Antibody mutations against a bacterial universal stress protein

The target, a bacterial universal stress protein: MFKHILYPTDGSQASDQVLTHVVDLAQKFGAEVTVLHAYEFLEVIPVYETTYAYLDELETYLEGQSKEIASRIHERLSEAGVTTHTAVIKGDPGYSIVNAVDEHHCDLVVMGSRGLGPIQRFLLGSVSNYVVNHAKCPVMIVPTHATEES

The starting antibody Fv: VH: QVQLVQSGAEVKKPGASVKVSCKASGYIFPFSYTNWVRQAPGQGLEWMGWIFPKGGDTNYAQKVQGRVTMTADTSTSTAYMDLRSLRSDDTAVYYCARRRVVRRRGDDDDMAVWGQGTTVTVSS VL: DIVMTQTPLSLSVTPGQPASISCKSSQSLLHSNGYTYLYWYLQKPGQPPQLLIYEVSNRFSGVPDRFSGSGSGTDFTLKISRVEAEDVGIYYCMQLLQLPFTFGQGTKVEIK

Here is the predicted structure of the unmutated complex.
Amino acid sequence: MFKHILYPTDGSQASDQVLTHVVDLAQKFGAEVTVLHAYEFLEVIPVYETTYAYLDELETYLEGQSKEIASRIHERLSEAGVTTHTAVIKGDPGYSIVNAVDEHHCDLVVMGSRGLGPIQRFLLGSVSNYVVNHAKCPVMIVPTHATEES
Amino acid sequence: QVQLVQSGAEVKKPGASVKVSCKASGYIFPFSYTNWVRQAPGQGLEWMGWIFPKGGDTNYAQKVQGRVTMTADTSTSTAYMDLRSLRSDDTAVYYCARRRVVRRRGDDDDMAVWGQGTTVTVSS
Amino acid sequence: DIVMTQTPLSLSVTPGQPASISCKSSQSLLHSNGYTYLYWYLQKPGQPPQLLIYEVSNRFSGVPDRFSGSGSGTDFTLKISRVEAEDVGIYYCMQLLQLPFTFGQGTKVEIK
């Protein structure tokens, strides 16, 4: 049924809860997985002269962190016997996910949600809401409790 | 998660110094501004300055210029505010707050993350 | 320095009734990048300030939809459509456009 799962992740502890479901689904369907991490470096606040000197270094740092996150998740999926690919993208997460479905020919997206602050009920964050409304394949939302950012 | 945890309350005499710490977790500490804001009893909020830990660059409010030093230790993700030559009107709760450099669409938390506050009392 | 002026400084509200707080800046808070750097905070007793509204009108994550912000340039308004007991505290506007960053004087909201 499903042959290629897109797994967008921010590497957080809440995302790791989603990974458990991705492993299970991929194993049961014999699906391959593309791990996607989007990092944003699109706009900066009004910065002061000294900060301009560090913007290139900051972008390099963000890219490196994204590659490390994707590599870590790739290893965990590979250790579980899942054929795995990675995609590290500079851009808006929602747009990057929707575009990746088409680019990688994915037939399922599995991702978490981001709730509103301290509210313990399941709520769609802006990224997951965008993906649900625009993706050309089924989207599975795994409930998460986003009380911290990693 | 993203949080700032500050050092405990201090009681000082006039003329002394105080050093308040602010330990960050859950974000890229060297590449975010750490702001310091204080609030005297029954008064409003007053911005004191900021540090950009990745270079150690600072900016101080005029009122405290010359008496304050803000530093950061990137290896421990901890910012420090050292206020010298304390006066009774320095009695306040001192807060640290993060301001990120890169905007994130749909969830911009520009100075949404604050430490719990550190009460500094200056009395003879 | 950009002076931020709030009115009223104190507000007593019957539960379930609306409340409105004005904030005026001494100069425009609109940046050439198209963003307006006006923020609203609530400080409950014994707590640090908590962000309610960023960039004039955007509710921060977890903030109830009874809170709304509006305005432009130098004139801004925070509205609470139906005040609840948990909304008690001091409300501040803040500008993050230029140094030194500055706050309004605060508006104390109480239930009567």

The site comprises a target loop from E40 to Y48, a helical stretch from T50 to L62, and nearby D92 and P93. It mixes hydrophobic and acidic side chains. All structures and outcomes here come from computation, with nothing measured by experiment.

Antibody residues are labelled heavy-chain or light-chain and numbered sequentially along each chain; residues without a chain label belong to the target. Each step mutates the parent sequence, meaning the best design so far, and is compared with it.

Step 1. How does heavy-chain F52I+R100P+V101L look for binding?

Prediction: Promising; binding improves, and this becomes the parent sequence. In CDR-H3, heavy-chain P100 rests against I45, which the arginine only grazed. Heavy-chain L101 keeps the backbone hydrogen bond to I45 but gives up the valine's packing on V44 and L58. In CDR-H2, heavy-chain I52 contacts T51 and Y54 as the phenylalanine did, while heavy-chain D57 moves its hydrogen bond from T50 to Y54. Proline may steady the loop, though this step cannot apportion the credit.

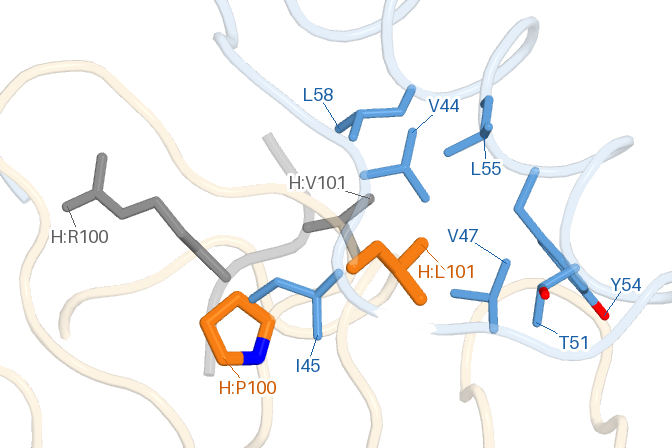
Heavy-chain V101L and R100P near target V44, I45 and L58, with old side chains gray, new ones orange and target residues blue. These views use one predicted model apiece and draw its polar contacts as dashes; only those that persist from model to model count as bonds in the text.

Step 2. What would you expect from heavy-chain R99L+R104F with light-chain F101M?

Prediction: Expect stronger binding, probably; all three are carried forward. Heavy-chain F104 lies against E40, F41 and L62, where the arginine reached only F41. Heavy-chain position 99 switches from I45 to P46, and light-chain M101 just brushes Y48. Heavy-chain Y33 gains packing on Y48 and hydrogen bonds to T50 and the T51 backbone. Replacing charged side chains with hydrophobic ones plausibly suits these nonpolar patches.

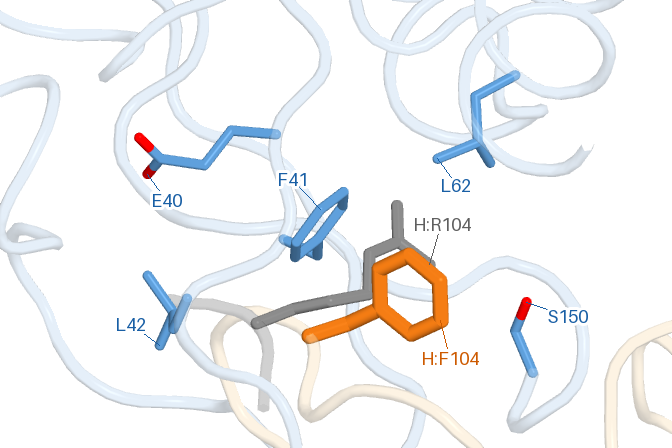
Heavy-chain R104F beside target E40, F41 and L62.

Step 3. In short, what is the expected effect of heavy-chain K54I+L101F+R103S?

Prediction: Expected to diminish binding. Heavy-chain R103 made a salt bridge with E43, packed against E43 and I45, and bonded backbone to backbone with L42 and E43. Serine keeps only the L42 bond. Heavy-chain F101 reaches Y54 but loses the backbone bond to I45, while heavy-chain I54 still touches Y54. The loosened pairing between CDR-H3 and the target loop is a likely cause.

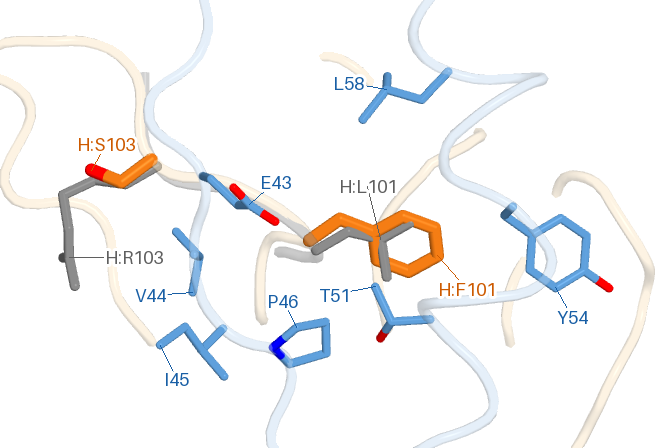
Heavy-chain L101F and R103S with target E43, I45, T51 and Y54.

Step 4. Should light-chain H31V leave predicted binding intact, or change it?

Prediction: Leave it about intact, and the parent sequence stays. The CDR-L1 histidine packs against V47, whereas valine hardly reaches it. Elsewhere, heavy-chain K54 gains a salt bridge with E57. Either the V47 contact matters little or the two changes offset each other.

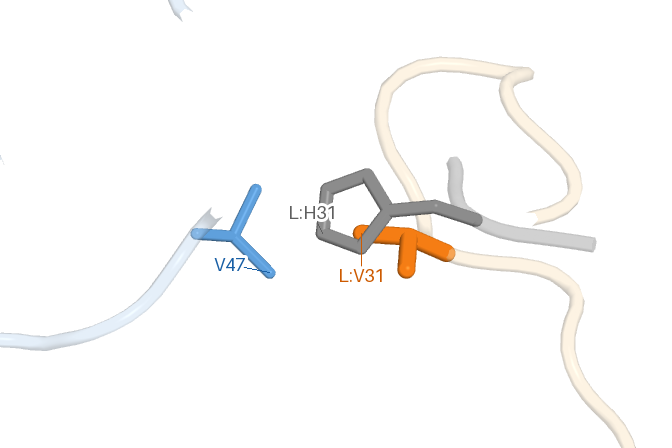
Light-chain H31V next to target V47.

Step 5. Does heavy-chain D57K outperform the parent sequence in modelled binding?

Prediction: No, it underperforms badly. The CDR-H2 aspartate packs against Y54 and hydrogen-bonds to it; lysine touches T50 instead, and the antibody shifts on the target. Heavy-chain G55 loses its backbone bond to Y54, and heavy-chain Y33 leaves P46 and T51. A short hydrogen-bond acceptor seems to hold this region in a way that a long, positive donor cannot.

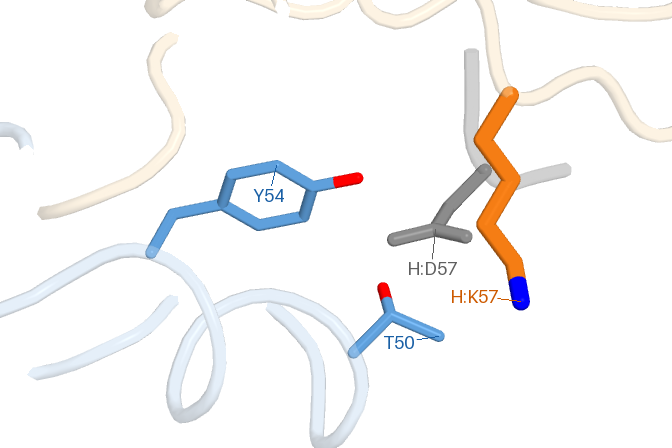
Heavy-chain D57K with target T50 and Y54.

Step 6. True or false: heavy-chain F104W+D109H+D110N is predicted to bind less tightly than the parent sequence.

Prediction: True. Heavy-chain W104 retains L62 but loses E40 and F41, so the larger ring may fit this patch less well. Heavy-chain N110 drops the aspartate's contact with I45. Heavy-chain H109 reaches V47, where the aspartate only skimmed I45, but the gain does not rescue the combination.

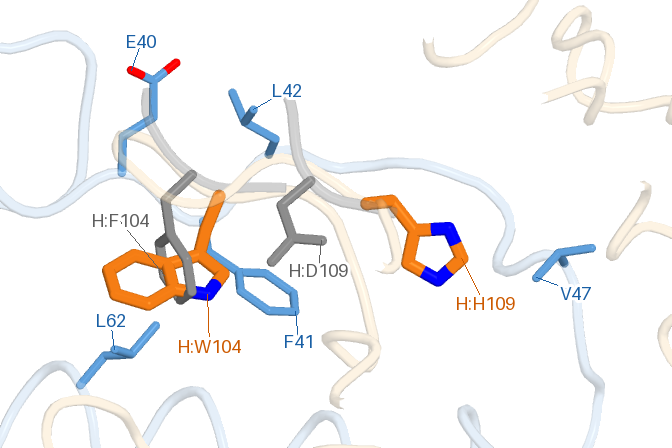
Heavy-chain F104W and D109H with target E40, F41, V47 and L62.

Step 7. How does light-chain L96M look for binding?

Prediction: Unremarkable, with binding essentially unchanged, so leucine stays. This CDR-L3 position hydrogen-bonds to Y48 through its backbone, which methionine does equally well. That probably explains the tolerance. New contacts from heavy-chain K54 to E57 and heavy-chain R105 to P93 bring no clear benefit.

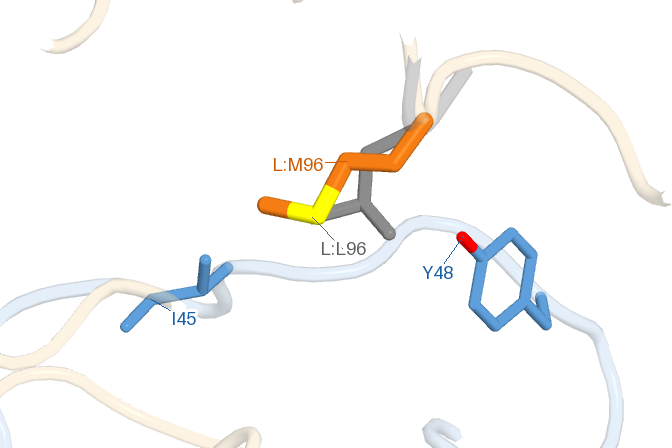
Light-chain L96M near target I45 and Y48.

Step 8. What would you expect if heavy-chain I28Y+K54M+V102A were applied?

Prediction: Expect much weaker binding. Heavy-chain V102 packs against both F41 in the loop and L58 in the helix; alanine touches L42 instead. The antibody repositions, and heavy-chain F31 comes away from E57 and Y61. Heavy-chain Y28 still meets Y61, and heavy-chain M54 adds E57 to its Y54 contact. Losing the valine's hydrophobic bridge is a plausible cause, though it is not isolated.

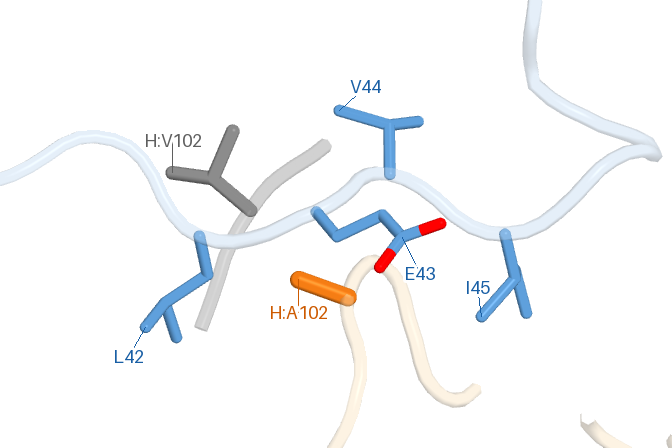
Heavy-chain V102A with target L42 to I45, the old binder laid onto the new pose.

Step 9. Briefly, what is the expected effect of heavy-chain V102P with light-chain L96I+L97F?

Prediction: Expected to diminish binding sharply. Heavy-chain P102 leaves F41 and L58 for V47, the pose moves, and heavy-chain Y33 loses P46 and Y48. Light-chain I96 preserves the backbone bond to Y48, and light-chain F97 remains as marginal to V47 and Y48 as the leucine was. Suspicion again falls on replacing the valine, here with a residue that also constrains the backbone.

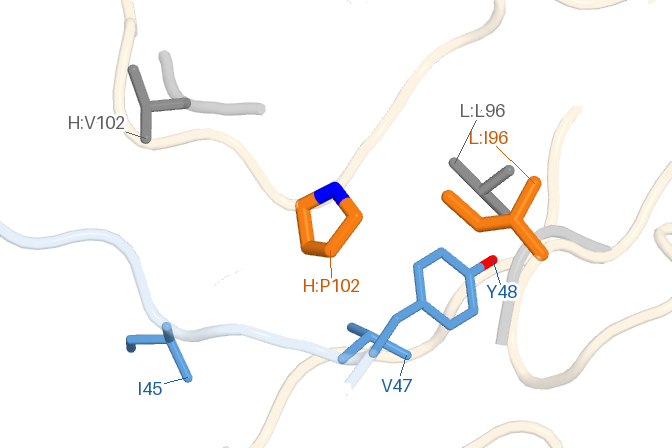
Heavy-chain V102P and light-chain L96I with target I45, V47 and Y48, the old binder laid onto the new pose.

Step 10. Should heavy-chain W50R leave predicted binding intact, or change it?

Prediction: Change it, much for the worse. The CDR-H2 tryptophan packs against T50, while arginine contacts Y48. Heavy-chain Y33 loses its packing on P46 and T51 and its bond to the T51 backbone. The broad, rigid ring may therefore help position that tyrosine as well as touching the target itself.

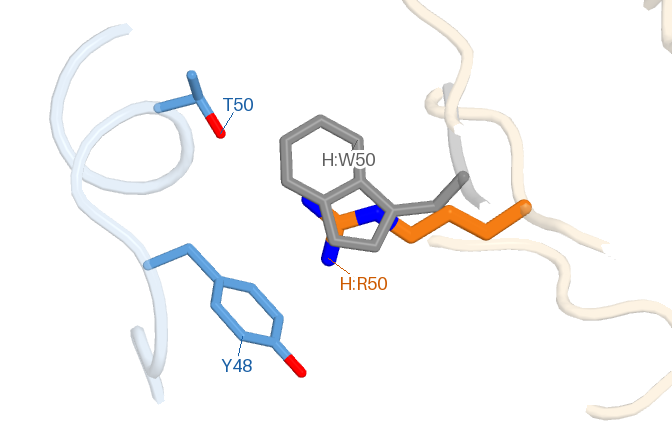
Heavy-chain W50R with target Y48 and T50.

Step 11. Does heavy-chain W50L+I52Y+K54F outperform the parent sequence in the model?

Prediction: No, it falls far short. Heavy-chain L50 loses T50 and finds no stable replacement, suggesting that hydrophobicity alone may not substitute for tryptophan's size. Heavy-chain Y52 stays on Y54, but heavy-chain F54 moves from Y54 to E57. The heavy-chain G55 bond to Y54 also disappears.

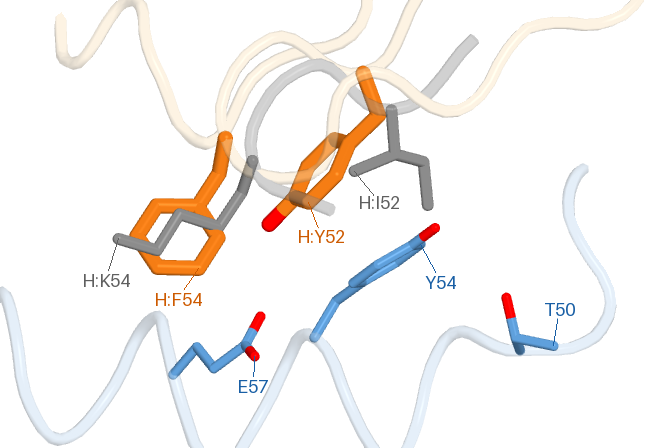
Heavy-chain I52Y and K54F with target T50, Y54 and E57.

Step 12. True or false: heavy-chain F31N+W50S+F104L has weaker computed binding than the parent sequence.

Prediction: True, by a wide margin. No reliable bound arrangement emerges, so new contacts cannot be described. In the parent sequence, heavy-chain F31 covers E57, L58 and Y61, heavy-chain W50 meets T50, and heavy-chain F104 covers E40, F41 and L62. Removing these rings together probably strips away too much packing.

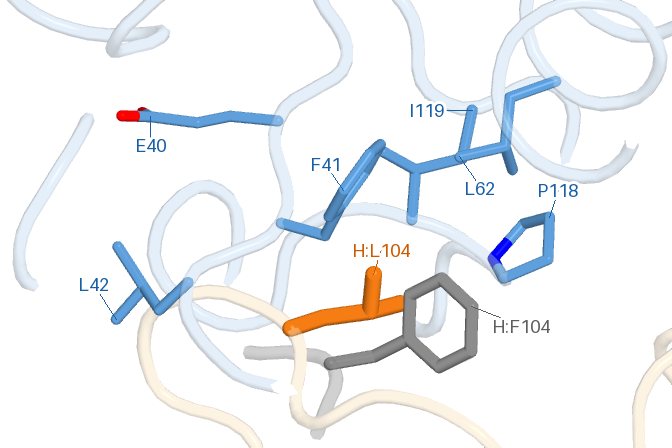
Heavy-chain F104L near target E40, F41 and L62.

Step 13. How does heavy-chain F31D+L99Q with light-chain L97A look for binding?

Prediction: Very poor; binding deteriorates greatly, and the model cannot place the antibody with confidence. Heavy-chain D31 would put a negative charge near E57, where a ring lay against the helix. Heavy-chain Q99 makes the partner of P46 polar, and light-chain A97 trims a side chain that scarcely met V47 and Y48. The heavy-chain mutations seem the likelier causes.

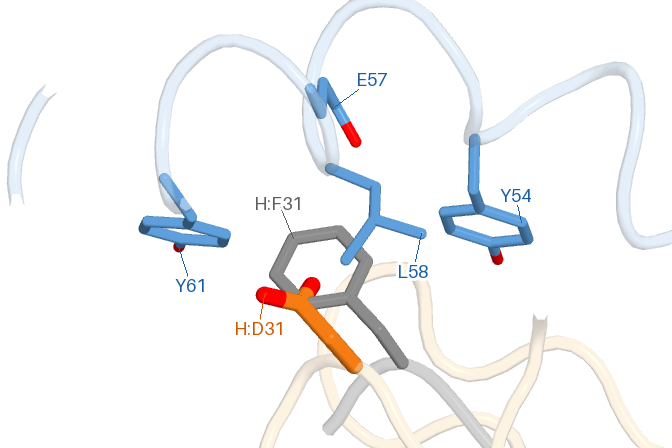
Heavy-chain F31D with target Y54, E57, L58 and Y61.

Step 14. What would you expect from heavy-chain D110R?

Prediction: Expect stronger binding, probably, making this the new parent sequence. Arginine packs against I45 as the aspartate did, and heavy-chain R103 adds contact with L42. The new arginine forms no salt bridge with the target, so contacts explain little. A positive charge may simply suit a site bearing E40, E43 and D92.

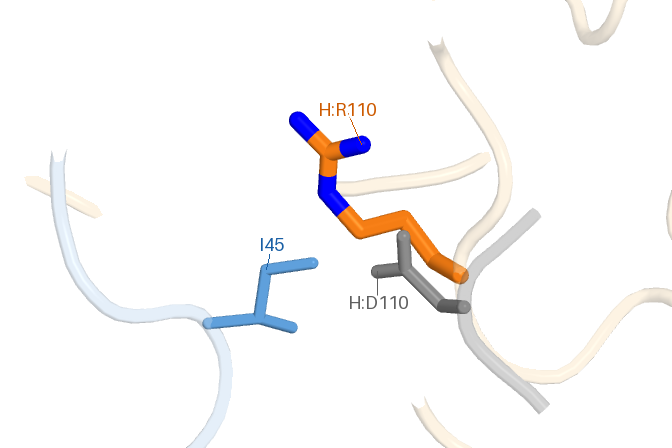
Heavy-chain D110R beside target I45.

Step 15. What is the expected effect of heavy-chain L101I+R105F+R110E?

Prediction: Expected to diminish binding greatly. Heavy-chain F105 trades salt bridges with E40 and D92 for packing on D10 and P93, and heavy-chain E110 loses I45. Heavy-chain I101 contacts Y48 in place of T51 and the I45 backbone, and the whole pose shifts. Making CDR-H3 more negative probably hurts at this acidic site, though the lost backbone bond may matter too.

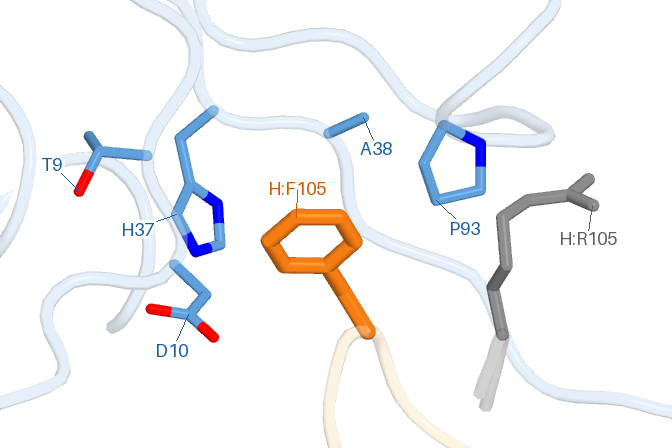
Heavy-chain R105F near target D10 and P93, the old binder laid onto the new pose.

Step 16. Should heavy-chain I52F leave predicted binding intact, or change it?

Prediction: Change it, greatly for the worse. Isoleucine contacts both T50 and Y54, while the restored phenylalanine keeps only Y54. Heavy-chain W50 slips from T50 to Y48, and heavy-chain Y33 loses P46 and Y48. In this background a ring appears too bulky, consistent with the tyrosine in step 11.

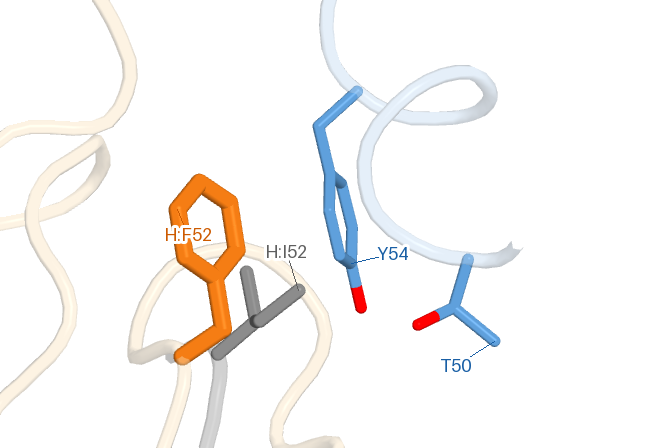
Heavy-chain I52F with target T50 and Y54.

The best design is the one from step 14, carrying heavy-chain F52I+R99L+R100P+V101L+R104F+D110R and light-chain F101M. It is predicted to bind far better than the start, with a confidently modelled interface.

Its sequence: VH: QVQLVQSGAEVKKPGASVKVSCKASGYIFPFSYTNWVRQAPGQGLEWMGWIIPKGGDTNYAQKVQGRVTMTADTSTSTAYMDLRSLRSDDTAVYYCARLPLVRFRGDDDRMAVWGQGTTVTVSS VL: DIVMTQTPLSLSVTPGQPASISCKSSQSLLHSNGYTYLYWYLQKPGQPPQLLIYEVSNRFSGVPDRFSGSGSGTDFTLKISRVEAEDVGIYYCMQLLQLPMTFGQGTKVEIK

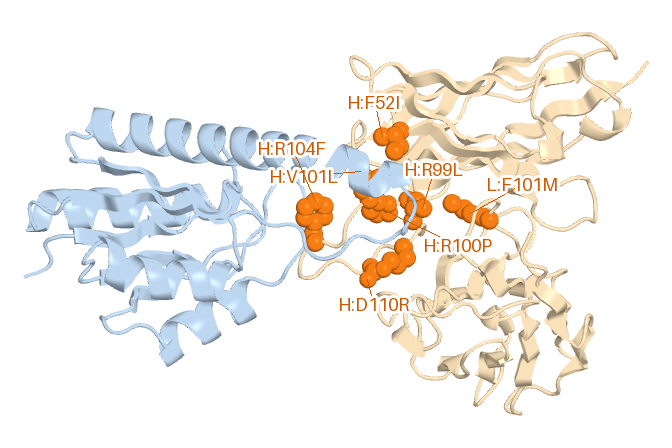
The final complex, with the target pale blue, the binder pale orange and side chains that differ from the start as orange spheres.

Along the target loop, the predictions favor a CDR-H3 that pairs with the backbone of L42, E43 and I45 through heavy-chain R103 and L101. Hydrophobic heavy-chain L99, P100, V102 and F104 cover P46, I45, F41, L58 and L62. Arginine suits heavy-chain positions 103 and 105, opposite E43, E40 and D92, and also position 110. Much of this evidence comes from grouped mutations.

Along the helix, the predictions favor aromatic heavy-chain F31, Y33 and W50, a compact branched side chain at heavy-chain 52, and the heavy-chain D57 hydrogen bond to Y54. Light-chain positions 31 and 96 tolerate valine and methionine respectively. The predictions argue against a ring at heavy-chain 52, positive charge at heavy-chain 50 or 57, and combinations that remove aromatic packing, replace heavy-chain V102, make CDR-H3 more acidic or pull heavy-chain Y33 away from P46.